The target is the preprotein translocase subunit SecB from Flavonifractor plautii: MQSSAFQFKTPVMRKAVFQVNEGFQNEDGGIEMPASISTRRCVDDDASTAYVEIEVLVGEKTKKYPFYAAVSYGADFRWKPGTFDGERLERLLSQNAPALLLGYVRVAIATLTNFSPYPSYNLPFVDLTKEMQQNS

The starting binder is a nanobody of 119 residues: QVKLQESGGGLVQPGESLTLSCAVSVRISDISYLGWYRQAPGKQREMVASIKEDGGENYLDSVKGRFTVSRDNTKNTVKLQMNSLKPEDTAIYYCNAFKNSPGIFLLYWGQGTQVTVSS

The predicted pose of the binder on its target:
């Protein structure tokens, strides 16, 4: 196995909120759960490190949806100095790092929602290039 | 498309028992959640009992110990055993199912069956 020049420390959960919406009522059909994703980062170019954090919200605090959930994960990332030009580094921090963190968030959301009276919520595939540009 | 059909409702005296049954048009192993809701006249529909794919059961506090939800995968049915019935249990009872996919829940309701407990 050959390791990447872009690496991370163990991601840490920063926020976990779950709330059932009392009085939820809906008719036959599909309930598309609203979801939003946001990221933030703090970059230290001199140290070749960055902190990256992702937050995902699912549902709303209204009786239109069965529940509301919010989960956030963050991690420190590092790379070998001089390995990546600015464009490659920007893609790593804006796409690869959030994609790694999203895997932790996905599992956390599925787990939290499974404790509810309702089925576990599974986050769909997310286009991080589009979502990050809208939310950054 | 999932179709749900309830049966077993009727008129009973306080303290008696009824068993509701819900026939499901697809294999219930393909359903993440099966449950029972009820709606009394002039009130909002409320969840009474549910059973999830992993066997987890949930009950409305006022029916705990009196009602039992169960599933029969062989017969594609979900049942609600209602013991020690009270006048306040009078309602239309609906079978309900959630089928999930990433990002979306598919929600299905039956037509309902009337349960009347004489006062």
């Amino acid at each position: 196995m050959q390791s990447s020049a872009f690496q991370f420390k163990t991601p840490v959960m920063r926020k976990a909120v779950f709330q059932v919406n009392e009085g939820f009522q809906n008719e036959d059909g599909g309930i598309e759960m609203p979801a939003s994703i946001s990221t933030r980062r703090c970059v230290d170019d001199d140290a070749s490190t960055a902190y990256v954090e992702i937050e995902v919200l699912v549902g709303e605090k209204t009786k239109k949806y069965p529940f509301y959930a919010a989960v956030s994960y963050g991690a420190d990332f590092r790379w070998k100095p001089g390995t990546f030009d600015g464009e490659r580094l920007e893609r790593l921090l804006s796409q690869n790092a959030p994609a790694l963190l999203l895997g932790y968030v996905r599992v956390a959301i599925a787990t939290l929602t499974n404790f509810s009276p309702y089925p576990s919520y599974n986050l769909p595939f997310v286009d991080l290039t589009k979502e990050m540009q809208q939310n950054s | 498309q999932v179709k749900l059909q309830e049966s077993g409702g009727g008129l009973v005296q306080p303290g008696e028992s009824l068993t509701l049954s819900c026939a499901v048009s697809v294999r219930i192993s393909d359903i993440s959640y099966l449950g029972w809701y009820r709606q009394a006249p002039g009130k909002q529909r409320e969840m009474v009992a549910s059973i999830k794919e992993d066997g987890g059961e949930n009950y409305l506090d006022s029916v705990k110990g009196r009602f039992t939800v169960s599933r029969d995968n062989t017969k594609n049915t979900v049942k609600l055993q209602m013991n020690s019935l009270k006048p306040e249990d009078t309602a239309i009872y609906y079978c309900n199912a959630f089928k999930n996919s990433p990002g979306i829940f598919l929600l299905y309701w039956g037509q309902g069956t009337q349960v009347t407990v004489s006062s």

The site on the target has two main parts. One is a loop and short strand running from F24 to M33. The other runs from the helical residues T113 to F115 into a loop rich in proline and tyrosine, S116 to P124, and P66 and F67 complete the surface. The nanobody's CDR3 spans both parts, pairing its backbone with the first, while CDR1 rests on the target's P117 and P119 and CDR2 hydrogen-bonds to backbone nearby. Residues are numbered sequentially along each chain, with no antibody numbering scheme. Every structure and every effect on binding here comes from a computer prediction, and none is measured.

What happens when the starting nanobody takes N100M and L107F in CDR3? N100 hydrogen-bonds to the backbone of the target's S120, while L107 lies against the target's N26 and I31 and pairs its backbone with G29. Computed binding goes down sharply, and the starting design remains the running best. The prediction finds no reliable arrangement for the complex, so there are no new contacts to explain the drop.

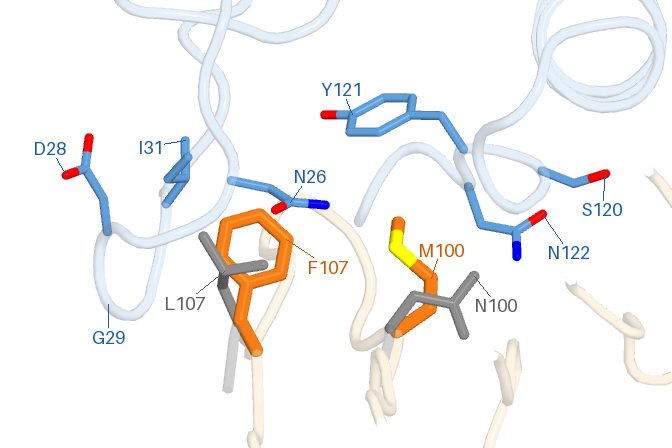
L107F and N100M near the target's N26, I31 and S120, with old side chains in gray, new ones in orange and target residues in blue. These views use one predicted model apiece and draw its polar contacts as dashes; a bond that most other predictions lack is treated as absent in the text.

How does L107F fare alongside F98M and F105Y? The binder's F98 touches the target's Y118 and P119. F105 sits among the target's M33, P66, F67, S120 and Y121, with a backbone hydrogen bond to I31. This design ranks better and becomes the running best, carrying all three mutations forward. M98 keeps the old contacts, Y105 adds contacts with the target's Y118 and P119 and hydrogen bonds to the backbone of P119 and Y121, and F107 reaches F24 and Y118. The binder's W109 also gains a hydrogen bond to the target's N26. Fuller aromatic packing is a plausible reason, though this design cannot divide the credit.

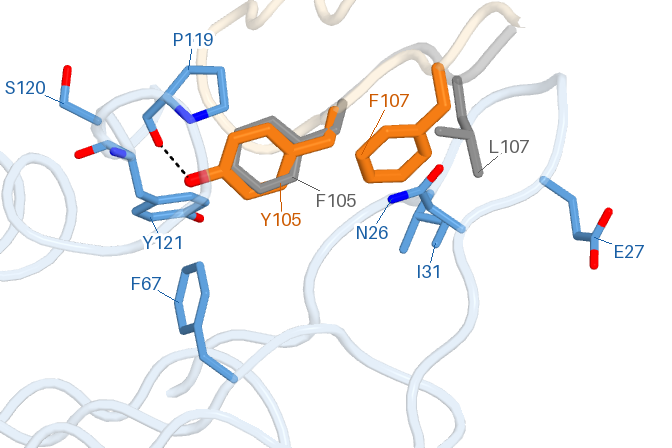
F105Y and L107F beside the target's N26, I31, F67, P119 and Y121.

What about P102S, I104F and Y105V, all in CDR3? P102 rests on the target's P124, I104 lies along its E32, and Y105 is lodged between the two parts of the site. The combination is predicted to weaken binding greatly, and no dependable complex emerges. Valine could fill little of the space a tyrosine occupies, but the other two mutations may share the blame.

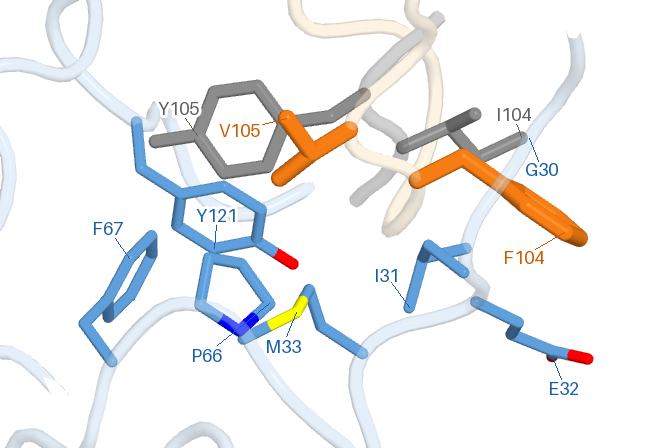
Y105V and I104F with the target's I31, E32, M33, F67 and Y121.

Does N96K, paired with the reversal F107L, change the picture? The binder's N96 only grazes the target's N26, whereas F107 contacts F24, N26, I31 and Y118. The design ranks worse. K96 forms a hydrogen bond to the target's N26, but L107 retains only I31 and the backbone bond to G29. The binder's Y105 also loses the target's Y118, and W109 loses its recently gained bond to N26. The new polar contact apparently cannot make up for the lost packing.

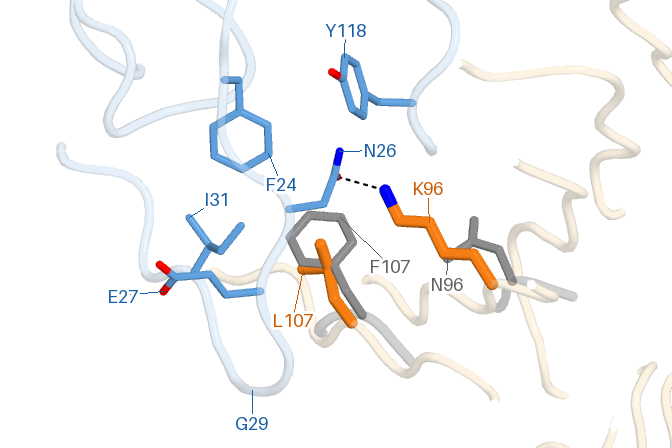
F107L and N96K near the target's F24, N26, I31 and Y118.

Next, what do M98V and Y105S do? Both old residues lean on the target's Y118 and P119, and Y105 also reaches M33, F67 and Y121. Computed binding falls steeply, with no trustworthy placement of the nanobody. Both side chains shrink, which probably leaves a hydrophobic patch unfilled. Serine has a hydroxyl, but it is too short to put it where tyrosine does.

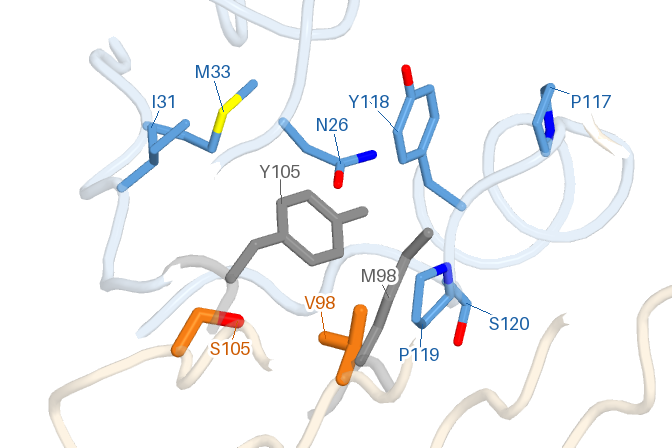
Y105S and M98V, laid onto the earlier design's pose, with the target's M33, Y118 and P119.

How does the nanobody respond to Y33I, P102R and F107Y? Its Y33, in CDR1, touches the target's P119, P102 touches P124, and F107 lies against F24, N26, I31 and Y118. It is predicted to bind far more weakly. The position of the binder is too uncertain to read contacts from, so the loss cannot be traced to any one mutation.

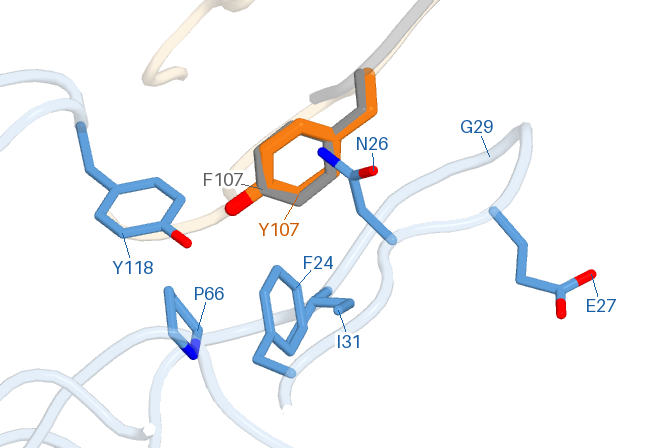
F107Y among the target's F24, N26, I31 and Y118.

What comes of N100T with G103L? The binder's N100 touches the target's P119 and bonds to the S120 backbone, while G103 makes backbone hydrogen bonds with the target's M33 and N122. The pair ranks worse than the running best. T100 loses the S120 bond. L103 loses the N122 bond and contacts the target's P124, which the binder's P102 no longer reaches. Glycine may allow a backbone shape that joins both parts of the site, although the mutation at 100 could also matter.

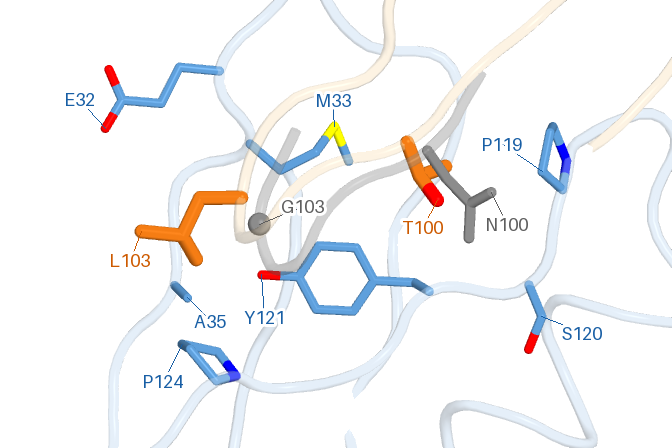
G103L and N100T by the target's M33, P119, S120 and P124.

What if two binder tyrosines become phenylalanines, through Y33F and Y105F? Y33 contacts the target's P119, and Y105 combines extensive packing with hydrogen bonds to the backbone of the target's P119 and Y121. Computed binding is essentially unchanged, and the running best stays. F33 still meets P119, and F105 occupies much the same pocket without those hydrogen bonds. This suggests that the ring at 105 matters more than its hydroxyl.

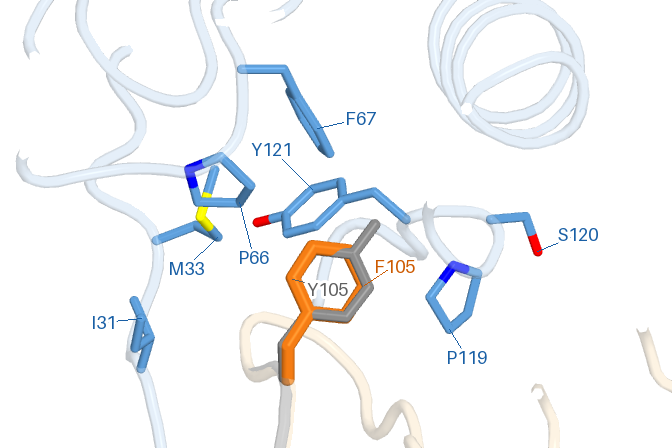
Y105F surrounded by the target's M33, F67, P119 and Y121.

What does S32P do on its own? This CDR1 serine sits against the target's P119. The mutation is predicted to strengthen binding, and it joins the running best. P32 touches the same target residue, so the contacts alone do not explain the gain. Proline may offer a better nonpolar surface to the target's proline, or it may steady CDR1.

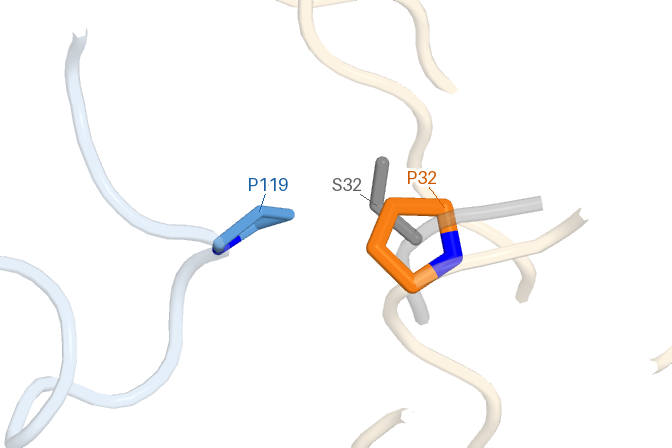
S32P next to the target's P119.

And F107Y by itself? The binder's phenylalanine touches the target's F24, N26, I31 and Y118. Computed binding goes down. Y107 keeps the first three but loses Y118, as does the binder's Y105, and W109 loses its hydrogen bond to the backbone of the target's N26. The added hydroxyl seems to fit poorly here and to unsettle its neighbors.

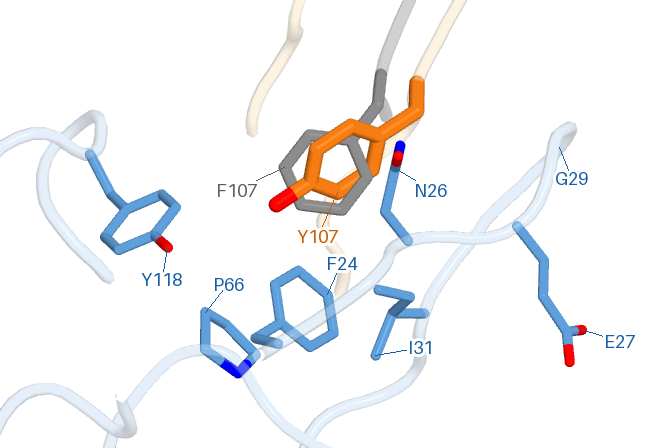
F107Y with the target's F24, N26, I31 and Y118.

Where do G103A, Y105M and Y108I lead? G103 bonds to the backbone of the target's M33 and N122, Y105 fills the central pocket, and Y108 just brushes the target's D28. This design ranks worse. A103 loses the N122 bond, as leucine did. M105 keeps much of the packing but gives up the target's Y121 and the hydrogen bond to P119, while I108 remains marginal. The changes at 103 and 105 are the likelier causes, since both loosen the hold on the target's proline-rich loop.

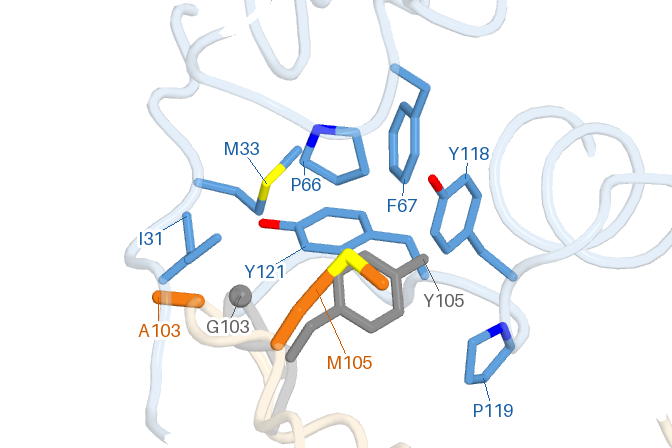
Y105M and G103A near the target's M33, F67, P119 and Y121.

Does N58H, in CDR2, make a difference? The binder's N58 has no consistent contact with the target. The design ranks about level with the running best, and the mutation is not kept. H58 does form a hydrogen bond to the backbone of the target's F115. At the edge of an interface, such a bond may be worth little more than the bond to water it replaces.

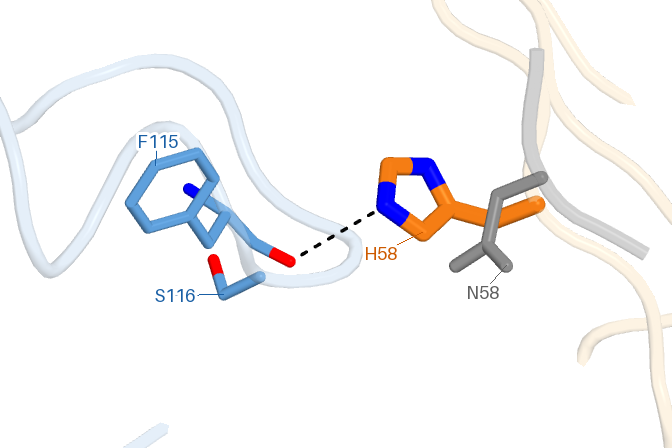
N58H beside the target's F115 and S116.

What is the effect of a charge at binder position 107, with F107D? The old ring contacts the target's F24, N26, I31 and Y118, and its backbone pairs with G29. The nanobody is predicted to bind more weakly. D107 touches and hydrogen-bonds to the target's N26 but loses everything else, and the binder's W109 loses its hydrogen bonds to N26. Together with the leucine and tyrosine designs, this points to a pocket that prefers a large, wholly nonpolar ring.

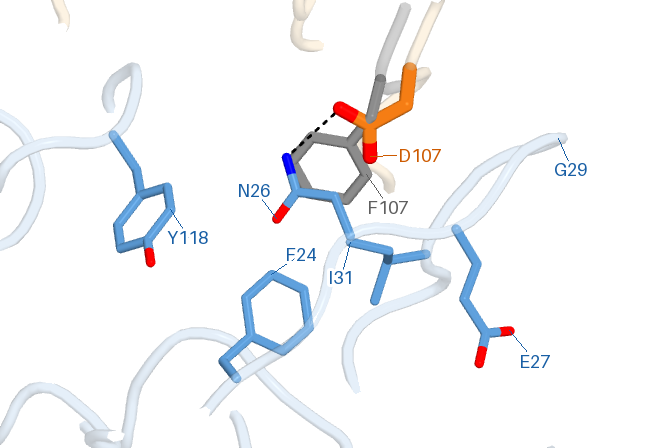
F107D facing the target's F24, N26, G29, I31 and Y118.

How do P102L and Y108N turn out? The binder's P102 lies on the target's P124, and Y108 makes only glancing contact with its D28. Computed binding drops. L102 hardly reaches P124, and N108 is as peripheral as the tyrosine was. The binder's N100 also loses its contacts with the target's P119 and S120, so the proline may help shape this stretch of CDR3, though it is not changed alone.

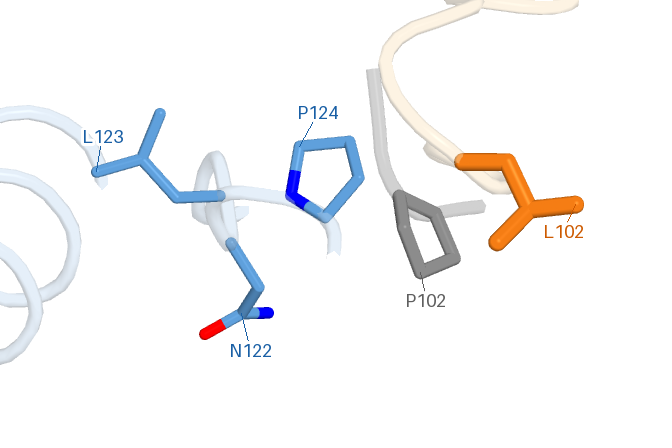
P102L near the target's N122, L123 and P124.

What about Y33V together with N100M? The binder's Y33 covers the target's P117 and P119, and N100 touches P119 and bonds to the S120 backbone. The design ranks better, and both mutations enter the running best. V33 keeps only P119, while M100 trades the hydrogen bond for packing against the target's Y121 and N122. The binder's P102 now meets N122 too, and its framework residue Q44 meets the target's Q25. Methionine's long, flexible side chain may suit this surface, but V33 could also contribute. N100M and L107F, which ranked so poorly together in the starting sequence, are now both present, so their effect seems to depend on the surrounding residues.

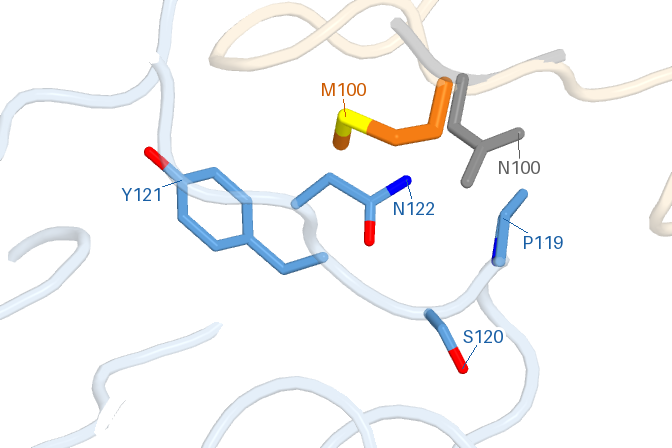
N100M alongside the target's P119, S120, Y121 and N122.

What follows from P32L, M100Y and G103W? The binder's P32 touches the target's P119, M100 lies against Y121 and N122, and G103 bonds to the backbone of M33 and N122. These mutations are predicted to weaken binding greatly. L32 still meets the target's P119, Y100 touches Y121 and bonds to the N122 backbone, and W103 reaches Y121 and P124. Yet position 103 again loses its N122 bond, and the binder's P102, Y105 and Y37 lose their links to the target's N122, Y118 and N26, respectively. The bulkier side chains probably push CDR3 out of its close fit.

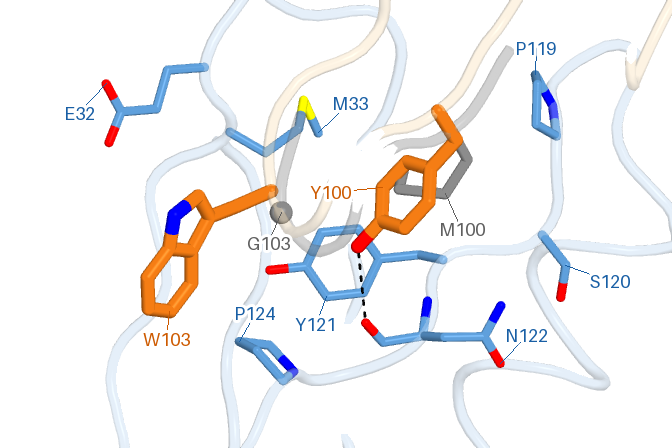
G103W and M100Y with the target's M33, Y121, N122 and P124.

The best design overall carries S32P, Y33V, F98M, N100M, F105Y and L107F. It ranks far better than the start, and its interface is predicted with confidence: QVKLQESGGGLVQPGESLTLSCAVSVRISDIPVLGWYRQAPGKQREMVASIKEDGGENYLDSVKGRFTVSRDNTKNTVKLQMNSLKPEDTAIYYCNAMKMSPGIYLFYWGQGTQVTVSS

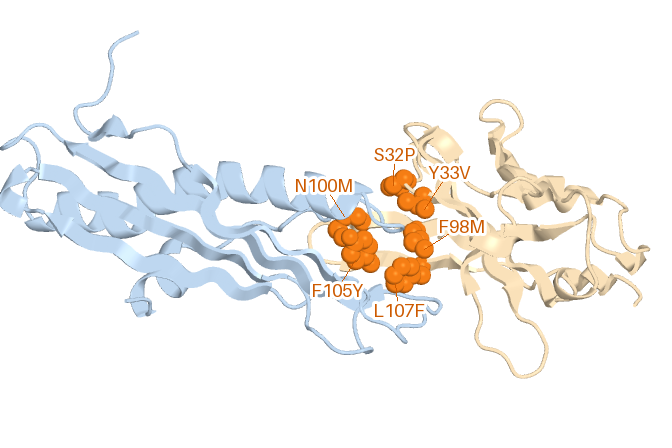
The whole final complex, with the target in pale blue, the binder in pale orange and the side chains that differ from the start as orange spheres.

For this target, the predictions favor a CDR3 that pairs its backbone with the target's G29, I31, M33 and N122 and presents two aromatic rings. Binder position 105 takes tyrosine or phenylalanine, set among the target's M33, F67, P119 and Y121. Position 107 does best with phenylalanine, against the target's F24, N26, I31 and Y118. Glycine at 103 and proline at 102 appear worth keeping, although their replacements always come with other mutations.

Around that core, the predictions favor nonpolar side chains on the target's Y118 to N122 stretch: proline at binder position 32 and, with less individual evidence, valine at 33 and methionine at 98 and 100. The binder's K52 and W109 supply hydrogen bonds from start to finish, to the target's N114 and S116 and to its N26 and D28, respectively, though neither is tested by mutation. The changes to avoid are small side chains at 105, a smaller, charged or hydroxyl-bearing residue at 107, and added bulk at 103. An extra hydrogen bond at the rim brings no predicted gain by itself, and designs that acquire one while giving up the packing at 107 rank worse.